The target is a ferritin-like domain-containing protein from Paeniclostridium sordellii.

Target sequence: MKLYEYIYLANMYIQISKVEMHHLDILGQVITLLGGNPQYRGSYSTNFKPWNRSFVYYGVNICERLYKDLESEYSAIASYKRHIEIIDDDYIRKILQRIILDEKVHIKHFKSAIKKYCN

Starting minibinder: MEFSEYQEIARSIRSGGHPPDDDVSRETASTARDEALELIAAIARQRREDGSLPSNRELILRILRRLAR

In silico complex, binder last:
Amino acid sequence: MKLYEYIYLANMYIQISKVEMHHLDILGQVITLLGGNPQYRGSYSTNFKPWNRSFVYYGVNICERLYKDLESEYSAIASYKRHIEIIDDDYIRKILQRIILDEKVHIKHFKSAIKKYCN
Amino acid sequence: MEFSEYQEIARSIRSGGHPPDDDVSRETASTARDEALELIAAIARQRREDGSLPSNRELILRILRRLAR
């Protein structure tokens, strides 16, 4: 793998992670709006892992990582769609539909990376 | 370029950005997402049944605008 390809993939994953954390923040705000208490197992800040060791394994198994993460994006969309069907609130459904659009962008990025690097 | 140099450069990029995208971080985020969605569904159902669901169109529009950024 060439250096610029490695840098591209690392940047792609950082940006996707930032968007996913933003989505969790949005869901927490929805919970608060509804009068609930937003609590998540393994909150983002408490589960941050030193990246240097994971980066070594990432570099060895990039294609396995890409396929697994693509599957995770489809799973996320399925979860959002399932909850859209059971939540009887037009505004909350619109928020979840908007989040799905971001997940679809992530799928395009993962598919492109798989096509480019996993043949 | 040696593989160790790739690792060093990528480590530098991650240090300048948000936490890494390893399996532990993404799995934790996936679990949190599902838990948040289940809680939203439960509270929304309860609030709808007791007629106390907040009608705050402006706050929802603020949330939608944040998502568009």

All structures and changes in binding described here are predictions, not measurements.

What do the binder mutations Ser4Glu, Thr28Ile and Ile60Tyr do to a starting design that cannot be reliably placed on the target? Predicted binding is improved, and this variant becomes the baseline. Ile28 meets target Tyr44, Tyr60 lies against target Leu33, Tyr91, Ile92 and Ile95, and Glu4 finds no lasting partner. The new hydrophobic contacts may anchor the binder, though the credit cannot be divided.

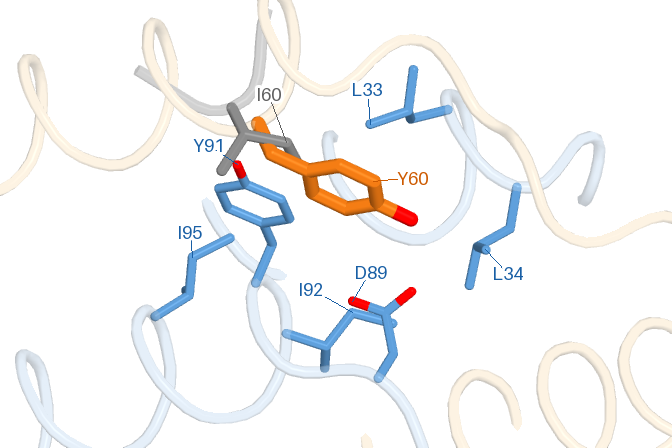
Ile60Tyr near target Leu33, Tyr91, Ile92 and Ile95, with the old side chain gray, the new one orange and target residues blue. In every panel, a dashed line is a polar contact in that particular model; only those that persist from model to model count as bonds in the text.

What does Ser30Arg do at a helix 2 position with no consistent target contact? Predicted affinity increases, and the mutation is kept. Arg30 only grazes target Ser72, which explains little. The gain may be indirect, since binder Pro19 now meets target Ser17 and Lys18, and binder Asp21 forms a backbone hydrogen bond to target Arg65.

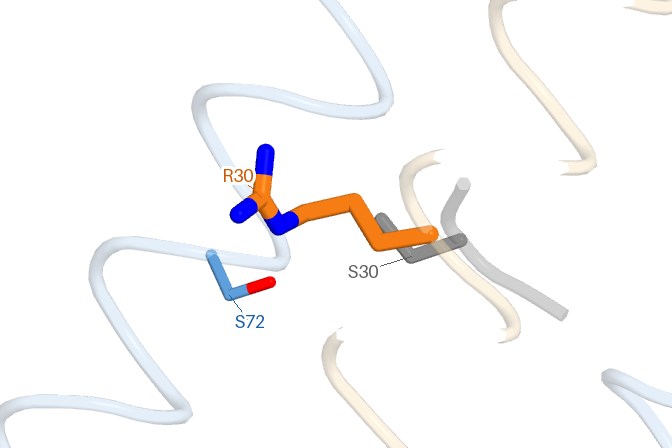
Ser30Arg beside target Ser72.

How do Leu67Val and Ala68Asp fare? Leu67 rests against target Ile26, Ile95, Arg98 and Ile99, while Ala68 brushes Arg98. Predicted binding is essentially unchanged, so the baseline stays. The binder moves, Val67 loses target Ile95 and Ile99, and Asp68 forms a salt bridge with Arg98. The charge pair may offset the lost packing.

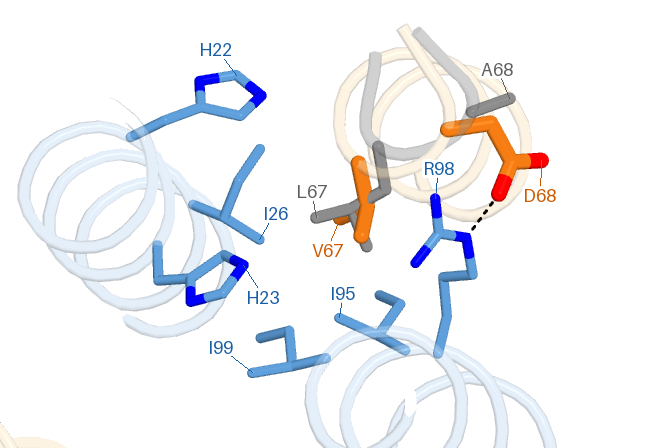
Leu67Val and Ala68Asp near target Ile26, Ile95, Arg98 and Ile99.

What follows from Phe3Met with Ala41Ile? Phe3 covers target Gly28, Pro38 and Tyr40, and Ala41 touches target Ile86 and Ile87. The variant scores below the baseline. Met3 leaves its patch for target Tyr58, while Ile41 adds target His83 as binder Glu38 loses it. Removing the ring is a plausible cost, as is crowding at position 41.

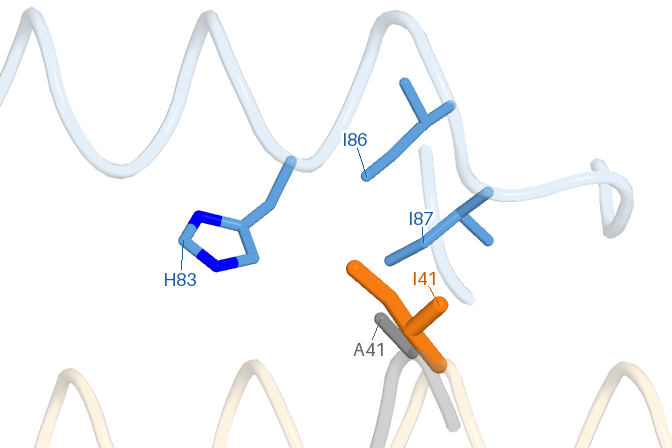
Ala41Ile among target His83, Ile86 and Ile87.

What happens with Arg26Glu and Ala36Gly? Arg26 forms salt bridges with target Glu20, Asp69 and Glu73, although it lies near target Arg65; Ala36 touches target Leu27 and Tyr40. The pair is strongly disfavored by the calculation, and no reliable binding position remains. Glutamate would probably be repelled by the acidic cluster, and glycine may loosen helix 2.

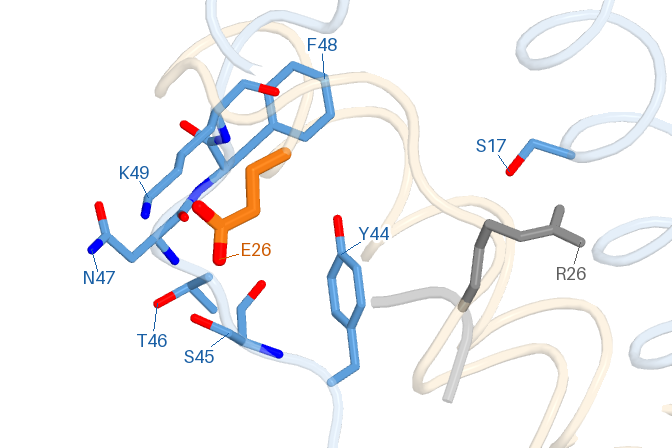
Arg26Glu laid onto the earlier design's pose, near target Ser17, Tyr44 and Phe48.

What is the effect of Tyr60Leu, given that the tyrosine spans target Leu33, Tyr91, Ile92 and Ile95? Predicted affinity decreases. Leu60 keeps only Tyr91 and Ile92, and the binder settles differently. This lone mutation suggests that the patch needs the breadth of a ring as well as a hydrophobic side chain.

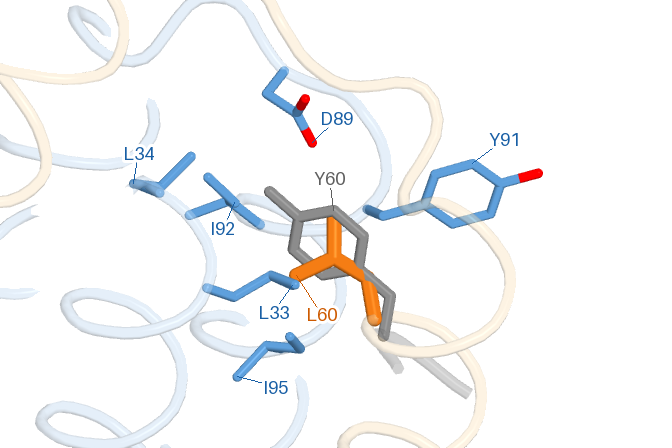
Tyr60Leu against target Leu33, Tyr91, Ile92 and Ile95.

Where do Asp21Arg and Ala32Asn lead? Loop residue Asp21 has its backbone bond to target Arg65, and Ala32 touches target Tyr40. The variant comes out ahead in the prediction and becomes the baseline. Arg21 meets target Trp51, while Asn32 adds target Leu24 and a hydrogen bond to the backbone of target Arg41. Binder Met1 also pairs its backbone with Tyr40, so a firmer hold on this target loop may explain the gain.

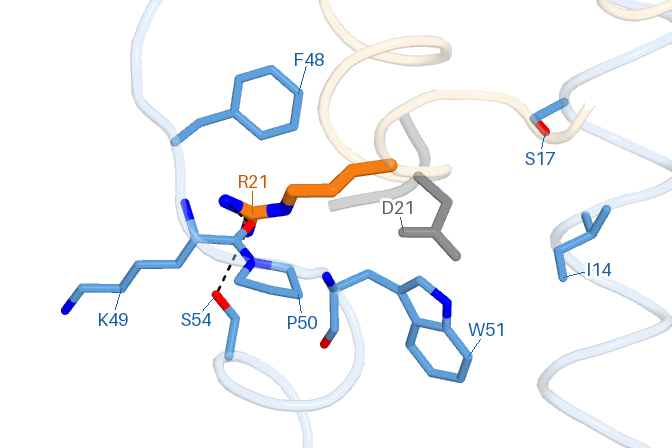
Asp21Arg near target Phe48 and Trp51.

How does the design respond to Tyr6Lys and Leu37Val? Tyr6 hydrogen-bonds to the backbone of target Met21 and contacts target Leu24, Asp25 and Tyr40; Leu37 sits among target Leu27, Tyr80, His83 and Leu96. Predicted binding is sharply reduced. Lys6 bonds to target Asn11 instead, helix 1 relocates, and Val37 falls short of Leu96. Either loss of hydrophobic bulk could be responsible.

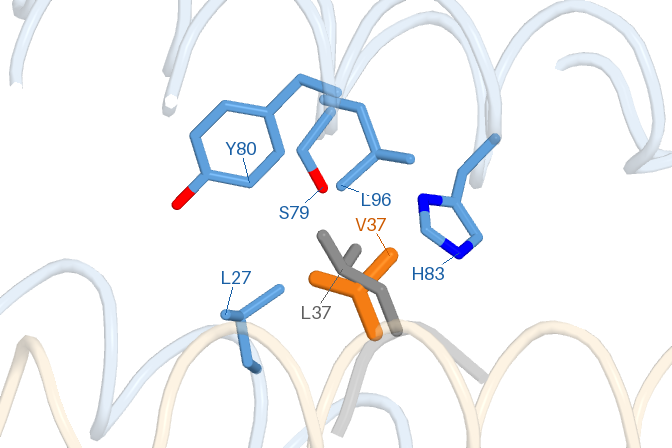
Leu37Val among target Leu27, Tyr80, His83 and Leu96.

What comes of Asp22Gln, when the aspartate touches target Tyr13 and pairs with target Arg65? The variant scores about level with the baseline and is not adopted. Gln22 keeps Tyr13 and trades the salt bridge for contact with target Trp51, suggesting that this charge pair is dispensable.

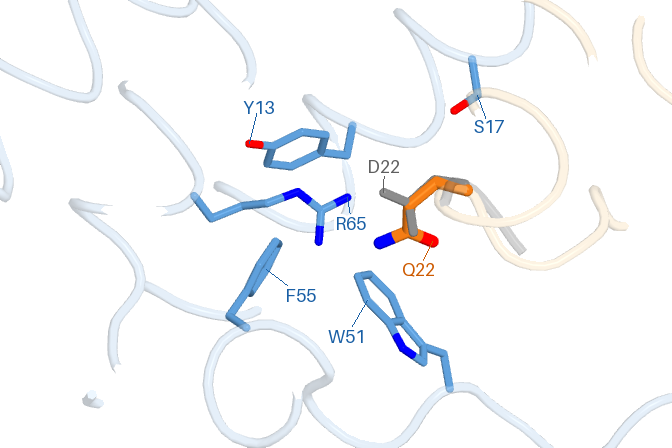
Asp22Gln near target Tyr13, Trp51 and Arg65.

What about Arg26Leu with Leu61Glu? Arg26 still pairs with target Glu20, Asp69 and Glu73, while Leu61 has no regular partner. The calculation favors this variant, and both mutations carry forward. Leu26 lies against target Tyr13, Ser17 and Glu20, Glu61 brushes target Tyr91, and binder Arg30 sits closer to target Ser72. Nonpolar packing can apparently replace the salt bridges without bringing in the negative charge of Glu26, although Glu61 may also contribute.

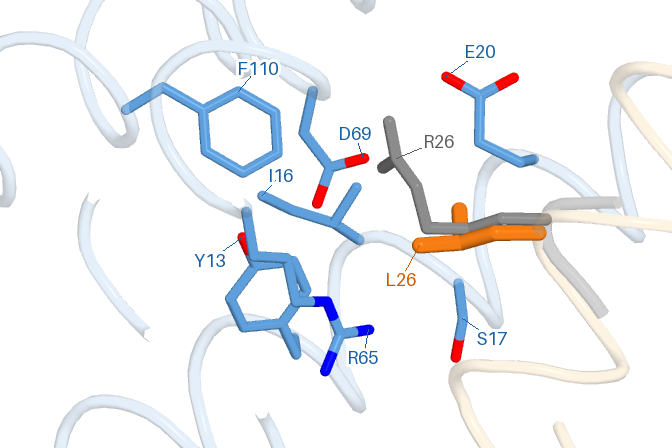
Arg26Leu near target Tyr13, Ser17, Glu20 and Asp69.

How do Ile13Ala and Asn32Gln compare with this baseline? Ile13 contacts target Lys18, Met21 and Tyr44, and Asn32 bonds to the backbone of target Arg41. They come out far behind in the prediction. Ala13 loses its partners, Gln32 loses that bond, and the repositioned binder gives up the hold of its Met1 and Glu2 on the target loop. Both a shorter residue 13 and a longer residue 32 may fit poorly.

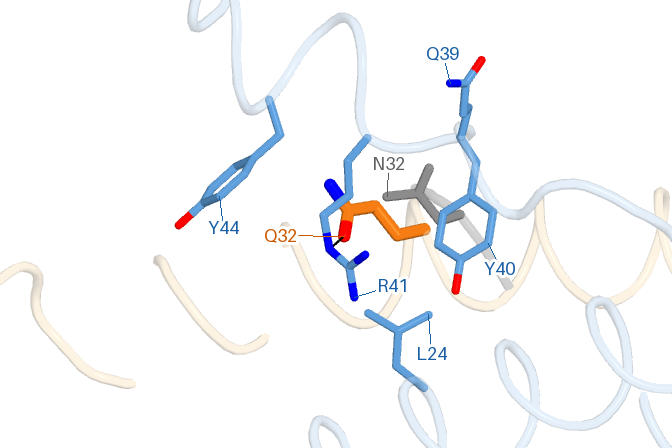
Asn32Gln near target Leu24, Tyr40 and Arg41.

What results from Arg21Phe, Leu53Ile and Ile63Leu? Arg21 now touches target Phe48, Leu53 skims target Leu34, Asp88 and Asp89, and Ile63 meets target Ile26, Gln29, Val30 and Ile95. Predicted binding is reduced. Phe21 gains a broad patch including target Tyr6, Tyr13 and Trp51, but Ile53 loses contact and Leu63 gives up Val30. These modest losses do not clearly explain the result.

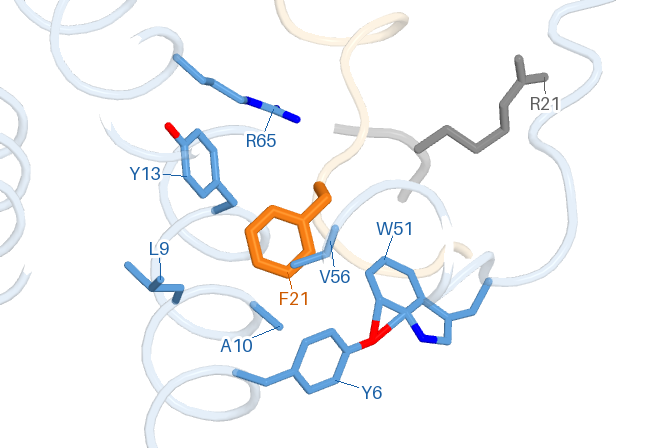
Arg21Phe near target Tyr6, Tyr13 and Trp51, with the old binder laid onto the new pose.

What do Arg21Asp, Asn32Arg and Glu38Asp do together? The original residues respectively touch target Phe48, bond to the target's Arg41 backbone and graze target His83. The variant scores far below the baseline. Asp21 has no lasting partner, Asp38 hydrogen-bonds to His83, and Arg32 bonds to the backbone of target Ser43 instead. Binder Met1 again releases target Tyr40, so bulk at position 32 may be disturbing the loop contacts.

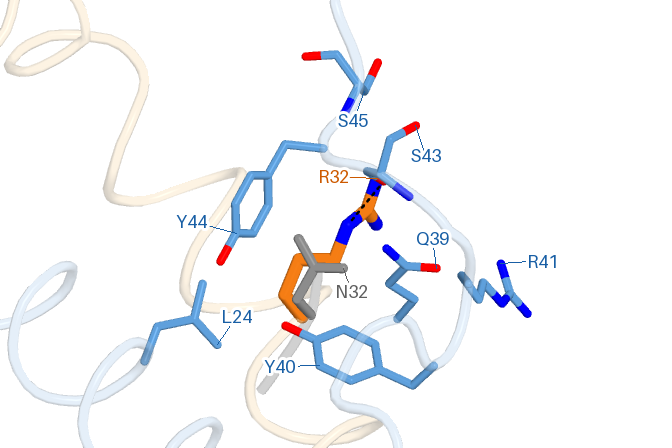
Asn32Arg near target Tyr40, Arg41 and Ser43.

How does the combination of Phe3Asn, Ile28Tyr and Ala44Phe fare? Phe3 now covers target Asp25, Gly28, Gln29, Pro38 and Tyr40; Ile28 meets target Gly42 and Tyr44; Ala44 lightly touches target Leu34, Ile87 and Ile92. Predicted affinity decreases. The binder is displaced, Tyr28 turns toward target Met21 and Leu24, and Phe44 reaches target Asp88 and Asp89. Asn3 makes no stable contact, a loss the new rings may be unable to repay.

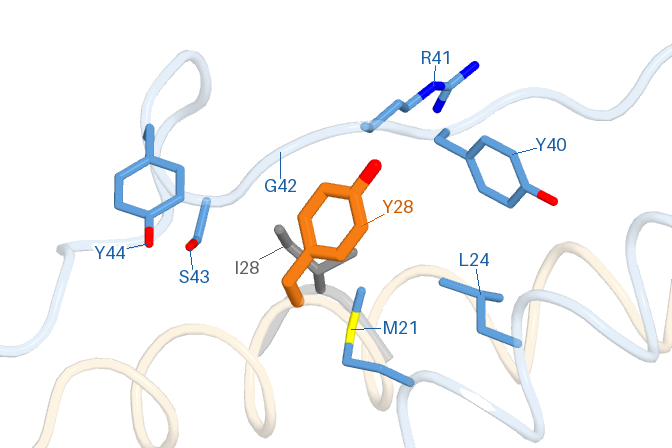
Ile28Tyr near target Met21, Leu24, Gly42 and Tyr44.

What does Phe3Thr do alone, at the same patch between target Asp25 and Tyr40? It is heavily disfavored by the calculation. Thr3 does not engage the target, and binder Met1 and Glu2 lose their hydrogen bonds as the binder moves. This isolates position 3: a flat ring lying over target Gly28 probably secures the binder's whole N-terminus.

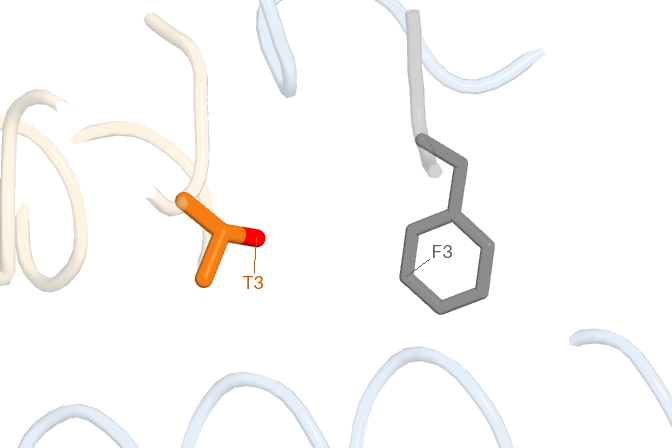
Phe3Thr, with the old binder laid onto the new pose and no target residue close enough to draw.

What happens under Asn32Asp and Arg33Lys? Asn32 has its bond to the target's Arg41 backbone, and Arg33 lies along target Ala76 and Tyr80. Predicted affinity falls steeply. Asp32 switches to the backbone of target Ser43, Lys33 forms salt bridges with target Glu20 and Glu103, and binder Phe3 loses target Asp25 and Tyr40. Aspartate lacks asparagine's hydrogen-bond donor, and burying new charges may cost more than the bridges return.

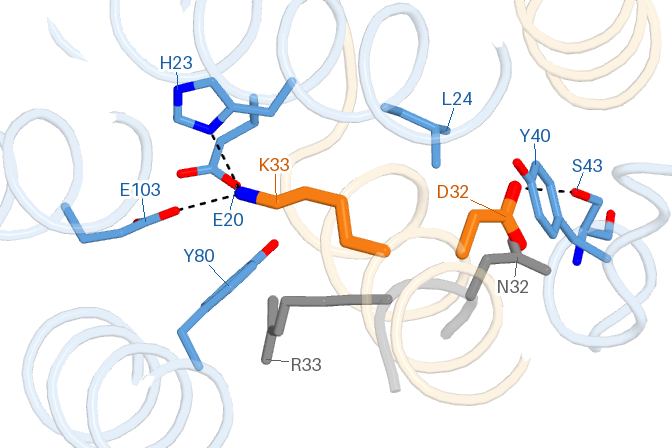
Asn32Asp and Arg33Lys near target Glu20, Tyr40, Ser43 and Glu103.

What is the effect of Arg66Asn, where the arginine makes a backbone hydrogen bond to target His22 and another bond to target Gln29? Predicted binding is about the same, and the baseline stands. Asn66 keeps the backbone bond but drops Gln29, so this side chain seems to contribute little.

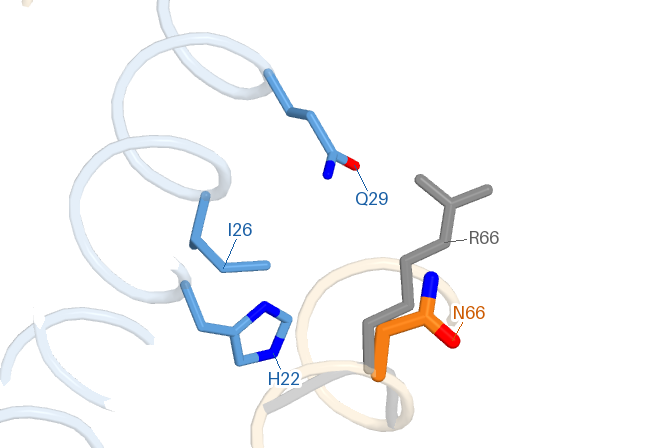
Arg66Asn near target His22, Ile26 and Gln29.

Where do Arg33His, Leu37Met and Arg66His leave the design? Arg33 and Leu37 both adjoin target Tyr80, and Arg66 bonds to target His22 and Gln29. The variant falls well behind in the prediction. His33 turns toward target Glu20, Leu24 and Leu27, Met37 adds target Ser79, and His66 rests against His22. Like Lys33, His33 abandons target Ala76 and may crowd the interface, but neither is tested alone.

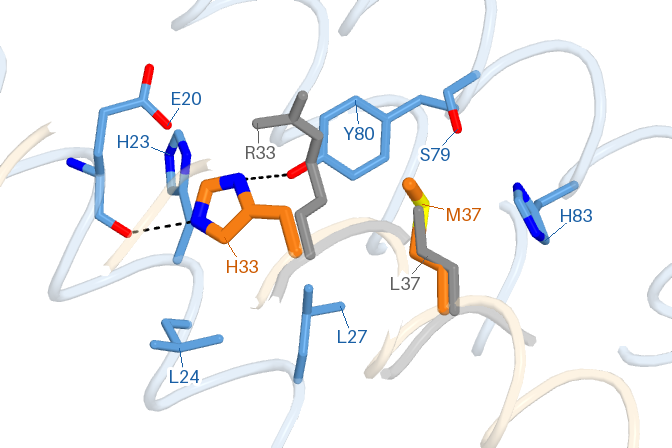
Arg33His and Leu37Met near target Glu20, Leu27, Tyr80 and His83.

What does Arg21Asp do by itself, replacing the residue that touches target Phe48? It scores above the baseline and is kept. Asp21 contacts target Tyr44, which hardly explains the gain. In hindsight, Asn32 probably drove the improvement when it arrived with Arg21, and Asp21 probably was not the liability when combined with Arg32 and Asp38.

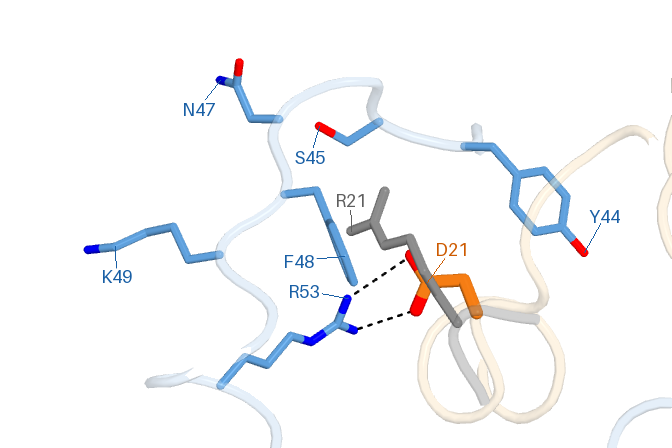
Arg21Asp near target Tyr44 and Phe48.

This last variant is the best overall, with a confidently modelled interface and predicted binding far above the start. It carries Ser4Glu, Arg26Leu, Thr28Ile, Ser30Arg, Ala32Asn, Ile60Tyr and Leu61Glu, with position 21 back to aspartate.

Final design: MEFEEYQEIARSIRSGGHPPDDDVSLEIARTNRDEALELIAAIARQRREDGSLPSNRELYERILRRLAR

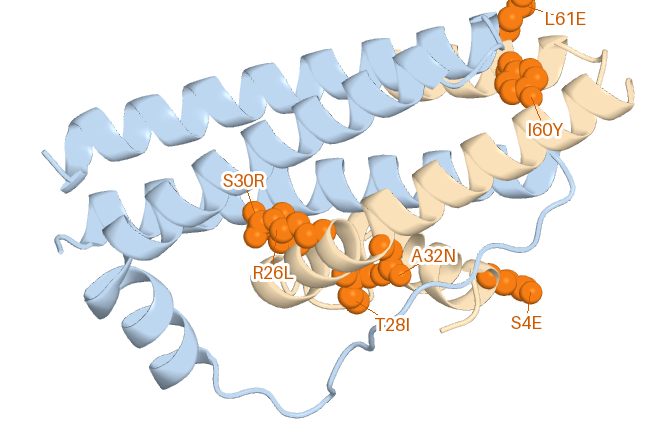
The final complex, with the target pale blue, the binder pale orange and side chains that differ from the start as orange spheres.

The predictions favor aromatic anchors on both outer helices of the binder: Phe3 over target Gly28, Pro38 and Tyr40, and Tyr60 against target Leu33, Tyr91 and Ile92. Single mutations also support Arg30, which finally pairs with target Asp69, and aspartate over arginine at 21.

Combined mutations suggest keeping a compact, neutral hydrogen-bond donor at 32 for the target's Arg41 backbone, and Arg33 along target Ala76 and Tyr80. They also point to Tyr6 and Ile13 around target Met21, Leu26 by target Tyr13, Ile28 by target Tyr44, and Leu37 reaching target Leu96. Binder positions 22 and 66 appear tolerant.

The predictions argue against shrinking the anchors and, less directly, against an acid at 26, glycine at 36, or longer or charged residues at 32. Extra salt bridges do not reliably improve predicted binding, while the most disfavored variants often disturb the binder's N-terminal hold around target Tyr40.